Design review of a minibinder against a stress-response A/B barrel protein

The target was a stress-response A/B barrel domain-containing protein from Nautiliaceae.

Target sequence: MIKHVVIFKTQKNAPLNEFKKRIEDLKIYIKEIKSIEVGIDIRFDKNPSDFCVITKVENIKDLEIYATHPKHLEVIEFIKPYIKERCVVDYEK

Starting binder sequence: SRLRREARRALRELARLAGRDPPASPYVIAAAVNRILGLGLVPYMSDADLRRYRAIIRETFSI

Here is the predicted structure of the unmutated complex.
Amino acid sequence: MIKHVVIFKTQKNAPLNEFKKRIEDLKIYIKEIKSIEVGIDIRFDKNPSDFCVITKVENIKDLEIYATHPKHLEVIEFIKPYIKERCVVDYEK
Amino acid sequence: SRLRREARRALRELARLAGRDPPASPYVIAAAVNRILGLGLVPYMSDADLRRYRAIIRETFSI
């Protein structure tokens, strides 16, 4: 199993609840997703990020199929204007 | 071997698309990646090419 974890800082006006819905709905269309979850920050610490995406897939090939899937590209286009910073880690579980 | 040469050539094309100024659209880059996957070329990449391939994907597709 591979965990794909991405953490974002966004523009202040980013519609984070709409991001969560669209991203989590990818599971409907992309069979390679074992699980997908969006977390929206609630602590508002000194230098918080705004949301994260945690995606579980079977292997690296499935991560690449997920990354290039047309439904995934649609969501990328929607969120891209709001993204300021991105960090990513992929690890084996 | 023929598959190693094909993998090298396919990675060069992907890198060319991703390295344009501005880069090719994510849709164009995705099509190049899907060709590599569909032809089963990833196992035939060198370690250096594999790292570059994966870096392109990681940088292009943000979630």

All structures and effects on binding described here were computed predictions, and none was measured.

Against the target, the variant with Ala30Thr and Arg58Lys was predicted to perform far worse than its parent, the starting design. Binder Ala30, in helix 2, had rested against target Thr68. Binder Arg58, in helix 3, had hydrogen bonded to target Arg86 and the backbone of Val88. The variant could not be placed reliably, leaving open whether the bulkier threonine or the shorter lysine mattered more.

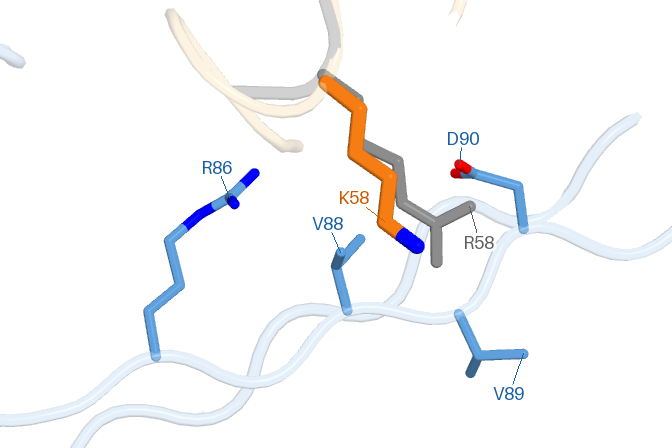
Arg58Lys overlaid on the parent's pose, with the old side chain gray, the new one orange, and target Arg86, Val88, Val89 and Asp90 blue. In every panel, a dashed line is a polar contact in that particular model; the text counts only contacts that most of the models share.

Phe61Met with Ser62His seemed to hurt predicted binding severely. Binder Phe61 had lain across target Ala67, Thr68, Leu73 and Ile76, while Ser62, in the binder's tail, had touched target Arg86. No dependable binding mode emerged. A flexible methionine may have covered that largely nonpolar patch less well than a flat ring, though the histidine could also have been responsible.

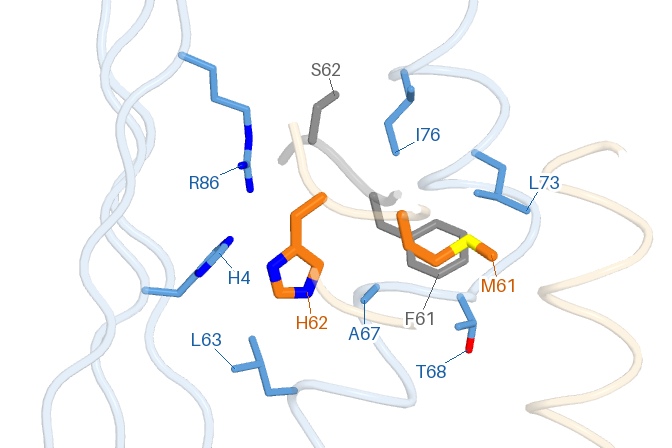
Phe61Met and Ser62His with target Ala67, Thr68, Leu73, Ile76 and Arg86.

What Asn34Arg and Ile57Met did was boost predicted binding. Binder Asn34, in helix 2, had hydrogen bonded to target Thr68; the longer arginine bonded to the backbone of target Ile65 and lay against Thr68 and His69. In helix 3, Met57 kept the contact with target Glu64 and added Thr68. Binder Leu37 gained target Lys61 and Ile65, while binder Arg58 lost its contacts. Broader coverage of the target helix may have outweighed that loss. Both replacements were carried forward.

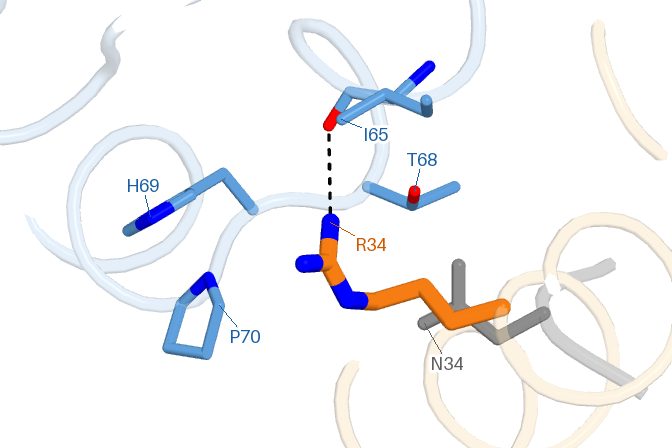
Asn34Arg with target Ile65, Thr68, His69 and Pro70.

For the variant with Leu3Arg, Pro26Leu and Met57Ile, predicted affinity was far lower than the new parent's. Binder Leu3, in helix 1, had made no lasting contact, Pro26 in helix 2 had only grazed target Leu73, and Met57 had spanned target Glu64 and Thr68. The modelled complex was too uncertain to assign the loss to any of them.

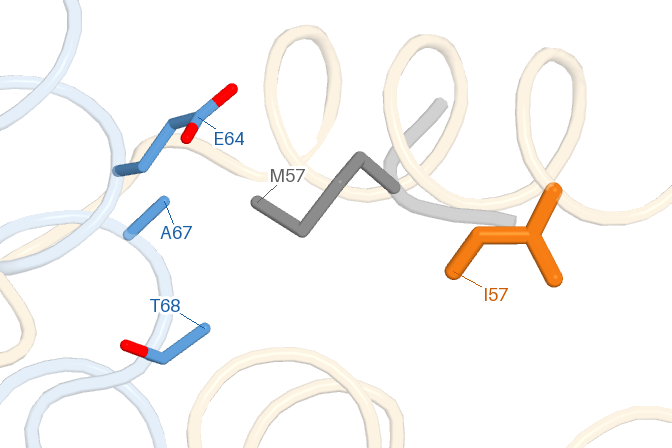
Met57Ile overlaid on the parent's pose, with target Glu64, Ala67 and Thr68.

The variant combining Ala30Ser, Arg34Asp and Phe61Met was predicted to perform far worse than the parent. All three binder positions had touched target Thr68, and no clear placement remained. Aspartate reversed the charge at binder position 34 and probably lacked the reach to bond to target Ile65, but its effect was not isolated.

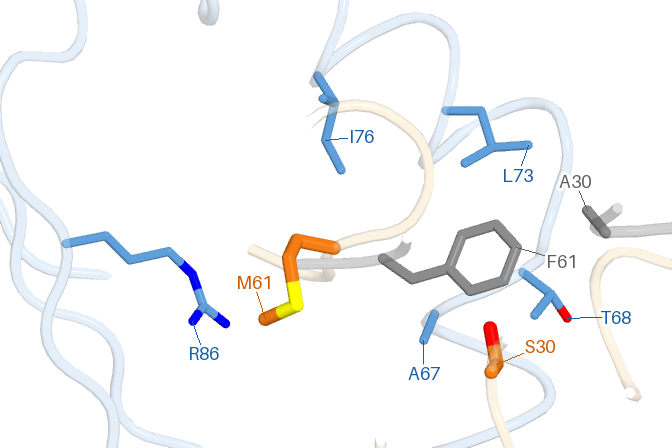
Phe61Met and Ala30Ser with target Ala67, Thr68, Leu73 and Ile76.

Arg34Met with Ser62Gln appeared to do great harm to modelled binding. Methionine, long but unable to donate a side-chain hydrogen bond, lost the bond to target Ile65 and only brushed Thr68 and Pro70. Binder Gln62 lost the serine's backbone bond to target Arg86 and merely skimmed that residue and Ile76. Loosening two separate attachments plausibly explained the drop.

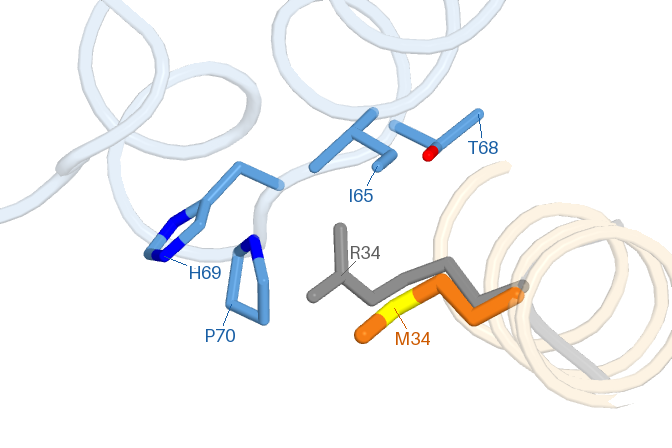
Arg34Met with target Ile65, Thr68, His69 and Pro70.

The effect of Pro26Leu and Met57Ile as a pair was to reduce predicted binding sharply. Binder Pro26 had sat at the edge of target Leu73, and binder Met57 against target Glu64 and Thr68; their replacements could not be located with confidence. The earlier loss with this pair therefore had not required Leu3Arg.

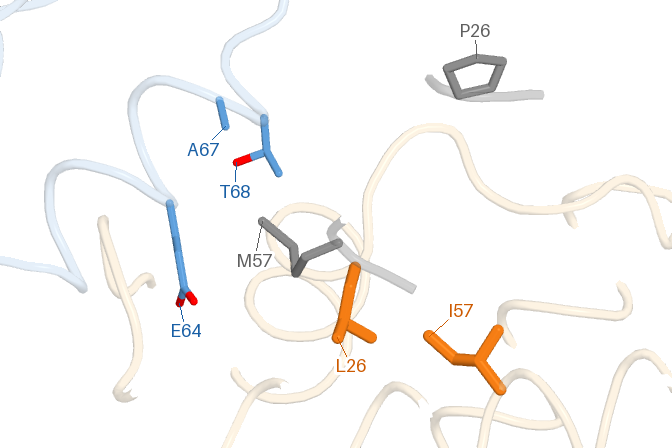
Met57Ile and Pro26Leu overlaid on the parent's pose, with target Glu64, Ala67 and Thr68.

With Pro26Leu, Val33Ile and Met57Ile together, computed affinity was far below the parent's. Binder Val33, in helix 2, had leaned on target Thr68. Enlarging it by one carbon did not rescue the other two replacements, and the binder's position stayed unresolved.

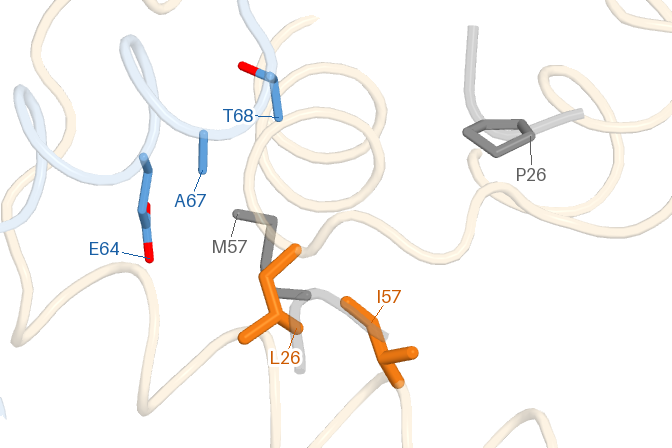
Met57Ile and Pro26Leu from this variant, set on the parent's pose beside target Glu64, Ala67 and Thr68.

Against the target, the Arg34Tyr, Phe61Tyr and Ile63Leu variant was predicted to fare far worse than the parent. Binder Arg34 had bonded to target Ile65, binder Phe61 had covered target Thr68 and Leu73, and the binder's terminal Ile63 had nestled against target Phe8, His72 and Ile76. With all three sites altered and no trustworthy complex, the contacts could not single out a cause.

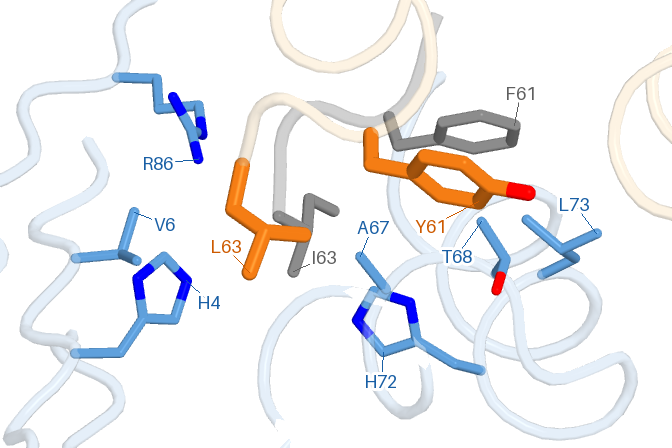
Ile63Leu and Phe61Tyr overlaid on the parent's pose, with target His4, Val6, Thr68, His72 and Leu73.

Pro26Leu with Leu50Arg seemed to hurt predicted binding badly. Binder Pro26 had hardly reached target Leu73, and Leu50, in binder helix 3, had no consistent partner on the target. The variant nevertheless lacked a credible binding mode, which these marginal contacts did not explain.

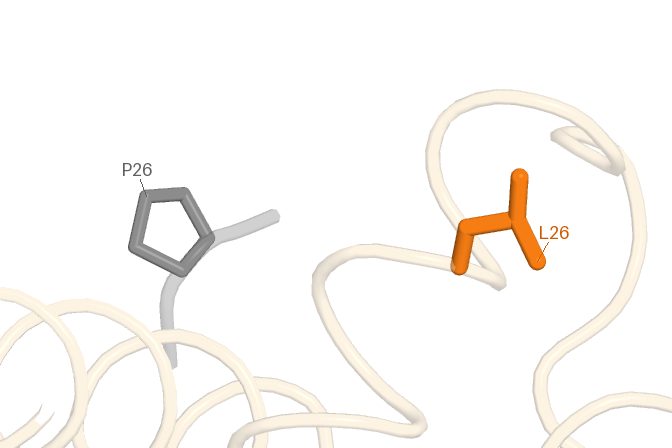
Pro26Leu overlaid on the parent's pose, with no target residue near enough to draw.

What Leu37Trp and Met57Ile did was greatly reduce expected binding. Binder Leu37, in helix 2, had fitted against target Lys61, Glu64 and Ile65, sharing Glu64 with binder Met57. Tryptophan may have been too large for that spot, although the complex was poorly defined and position 57 had changed too.

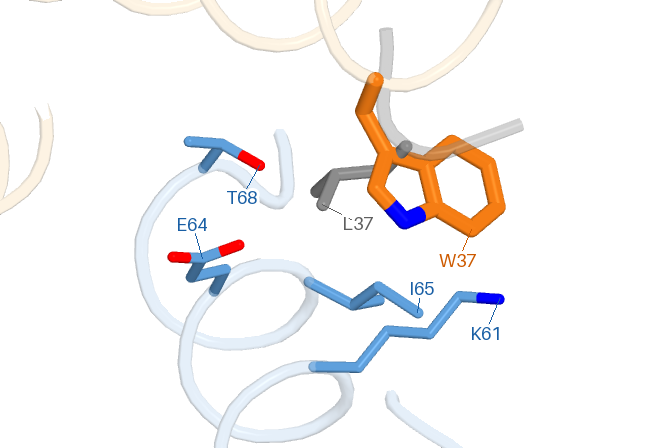
Leu37Trp with target Lys61, Glu64, Ile65 and Thr68.

For Pro26Arg with Leu37Arg, predicted affinity was much lower than the parent's. An arginine at binder position 37 could in principle have paired with target Glu64, but it also brought positive charge toward target Lys61 and removed a compact nonpolar contact. The other arginine replaced a proline beside nonpolar target Leu73. Either mismatch was plausible, with no settled structure to decide between them.

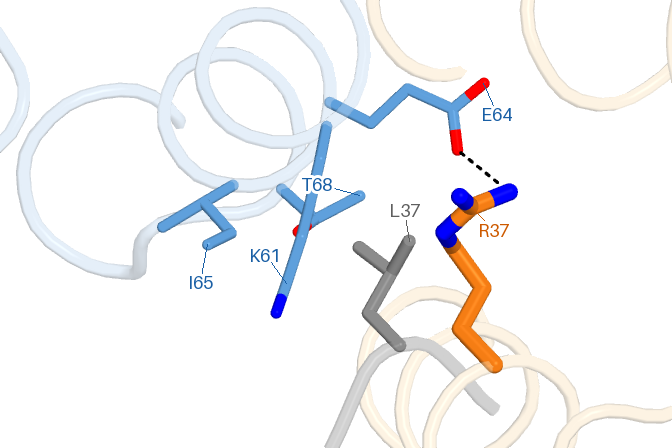
Leu37Arg with target Lys61, Glu64, Ile65 and Thr68.

The Tyr53Glu and Met57Phe variant performed far worse than the parent in the predictions. Binder Tyr53, in helix 3, had both pressed against and hydrogen bonded to target Glu64, which binder Met57 also touched. No firm arrangement was found. Repulsion between glutamates was one possible reason, and crowding by the rigid phenylalanine another.

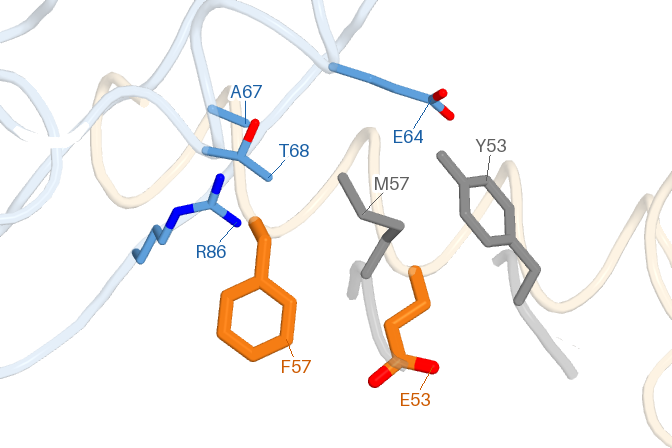
Met57Phe and Tyr53Glu overlaid on the parent's pose, with target Glu64, Ala67, Thr68 and Arg86.

Leu37Ala with Phe61Tyr appeared to weaken modelled binding greatly. Alanine removed most of the side chain that had met target Lys61, Glu64 and Ile65, while tyrosine added a hydroxyl to the ring facing target Thr68 and Leu73. Lost packing or a buried polar group could have contributed, but the new contacts were indeterminate.

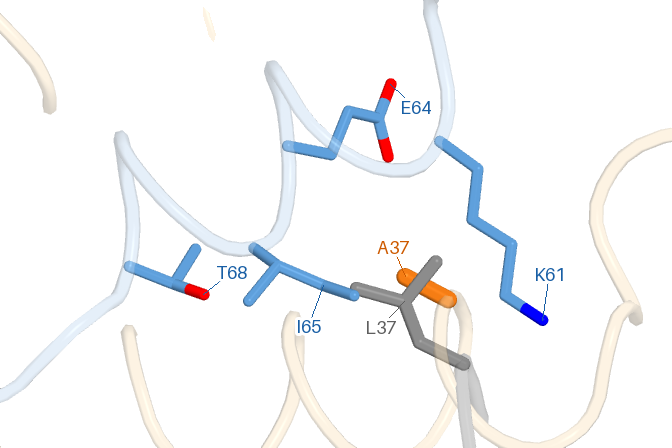
Leu37Ala with target Lys61, Glu64, Ile65 and Thr68.

The effect of Pro26Leu and Arg34Gln was to reduce predicted binding, plainly but less drastically. Binder Leu26 made fuller contact with target Leu73 than proline had. Binder Gln34 kept the bond to the backbone of target Ile65 and added bonds to Thr68, but no longer touched His69. Binder Ser62 also stopped packing against target Arg86. Retaining a hydrogen bond donor at position 34 may have limited the damage.

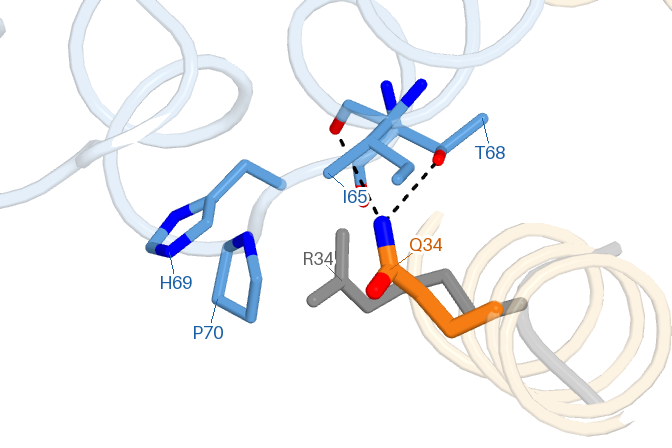
Arg34Gln with target Ile65, Thr68, His69 and Pro70.

For Leu50Arg with Ile63Tyr, predicted affinity was higher than the parent's. Binder Ile63 had met target Phe8, His72 and Ile76; the tyrosine instead lay against target Leu63 and Ala67, with its backbone bonded to target His4 and Arg86. Binder Ser62 lost its packing on that arginine. Binder position 50 still made no stable contact, so the tyrosine was the likelier contributor, though it was not tested alone. Both replacements were carried forward.

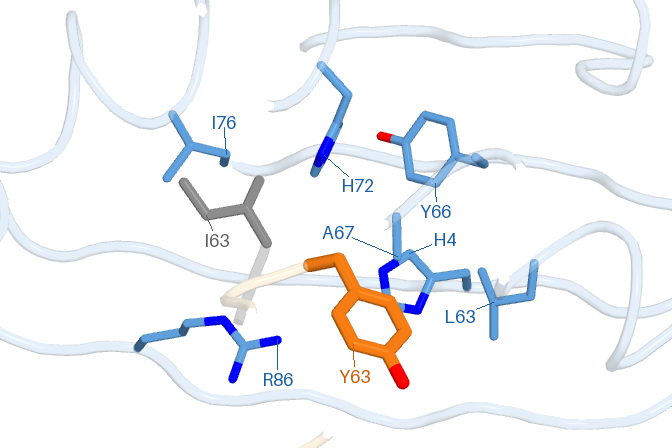
Ile63Tyr with target His4, Leu63, Ala67, His72, Ile76 and Arg86.

Against the target, the Pro26Leu, Pro43Glu and Met57Ile variant was predicted to perform better than this new parent. Binder Leu26 reached target Ile76, binder Ile57 kept target Glu64 but gave up Thr68, and binder loop position 43 remained without a steady partner. Binder Ala30 gained target Leu73, and binder Arg54 gained target Ile60. Binder Arg34 traded contact with target His69 for a bond to Thr68, while binder Leu37 released target Lys61.

All three replacements were carried forward. Since Pro26Leu and Met57Ile had been strongly unfavorable in the earlier parent, their value apparently depended on Glu43, on the newly acquired Arg50 and Tyr63, or on some combination of these binder residues.

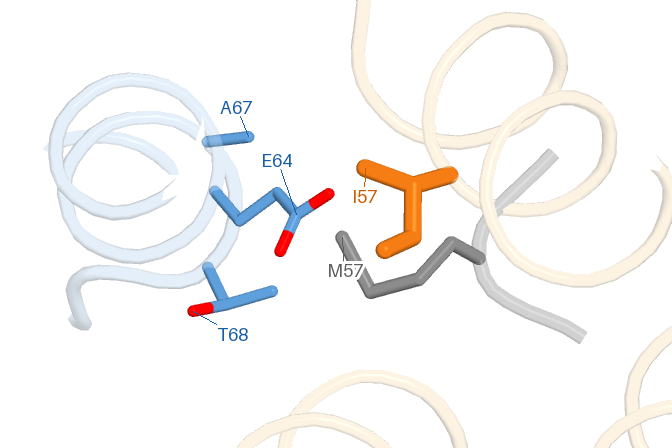
Met57Ile with target Glu64, Ala67 and Thr68.

Tyr27Trp with Ser62His seemed to hurt predicted binding severely. In binder helix 2, tryptophan still covered target Leu73 and Glu77 but lost the tyrosine's hydrogen bond to Glu77. Binder His62 touched target Arg86 without the serine's backbone bond. Binder Arg58 let go of target Val88, and binder Glu59 lost its backbone bond to target Arg86. New packing by binder Leu37 and Tyr63 apparently could not make up for these losses.

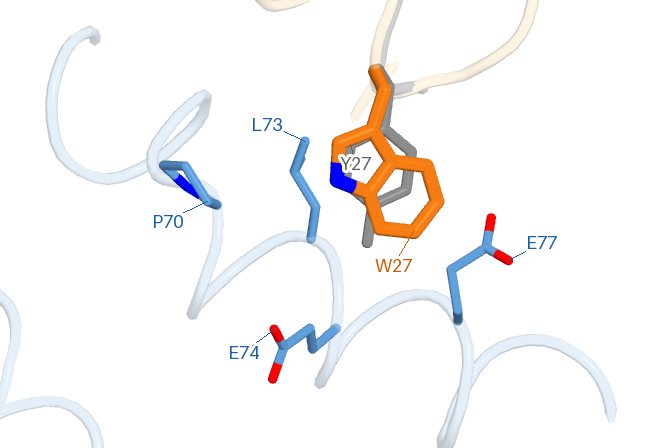
Tyr27Trp with target Pro70, Leu73, Glu74 and Glu77.

What Ala30Leu and Tyr63Ile did was cut predicted binding steeply. In this parent, binder Ala30 sat against target Thr68 and Leu73, and binder Tyr63 had shifted to lie among target Phe8, Ile76, Ile79, Lys80, Ile83 and Arg86. The variant had no convincing placement. Leucine may have crowded a close approach between helices, or isoleucine may have underfilled the tyrosine's site.

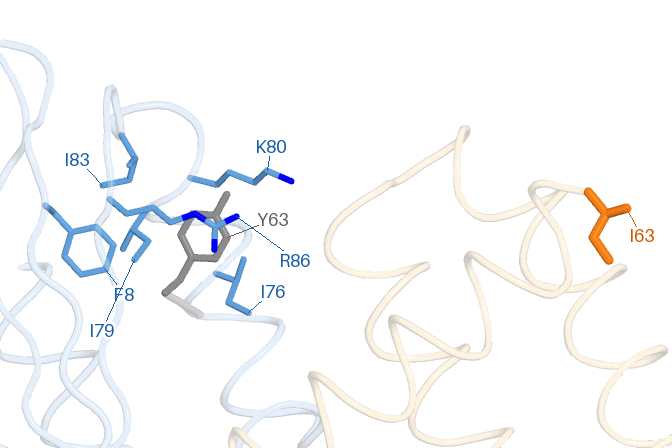
Tyr63Ile overlaid on the parent's pose, with target Phe8, Ile76, Ile79, Lys80, Ile83 and Arg86.

The best design overall carried Pro26Leu, Asn34Arg, Pro43Glu, Leu50Arg and Ile63Tyr, with position 57 back at its original isoleucine. It was predicted to bind far better than the starting design, and its interface was modelled with confidence.

Final binder sequence: SRLRREARRALRELARLAGRDPPASLYVIAAAVRRILGLGLVEYMSDADRRRYRAIIRETFSY

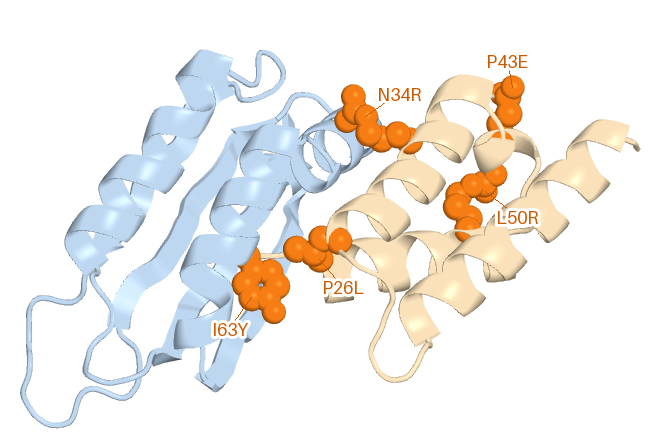
The whole final complex, with the target pale blue, the binder pale orange, and side chains that differ from the start as orange spheres.

The predictions favored a binder that covered the target's helical surface around Glu64, Thr68, Leu73 and Ile76 with nonpolar side chains: a small Ala30, medium-sized Val33, Leu37 and Ile57, and an aromatic Phe61. Hydrogen bond donors flanked this patch, with binder Tyr27 meeting target Glu77, binder Arg34 meeting target Thr68 and the Ile65 backbone, and binder Tyr53 and Arg54 meeting target Glu64. Along the target strand, binder Arg58 and Glu59 formed salt bridges with target Asp90 and Arg86, respectively. In the binder's tail, the preferred residues were a small Ser62, its backbone bonded to target Arg86, and an aromatic Tyr63 against the largely nonpolar surface near target Phe8 and Ile79.

The predictions disfavored variants that enlarged binder position 30 or 62, replaced Tyr27, Leu37, Arg58 or Phe61, gave up Arg34, or put an acid opposite target Glu64. Every replacement came with others, so these were cautions drawn from combinations. Binder positions 26 and 57 showed why that mattered: a pair disfavored in one parent became part of a predicted improvement once other positions had changed.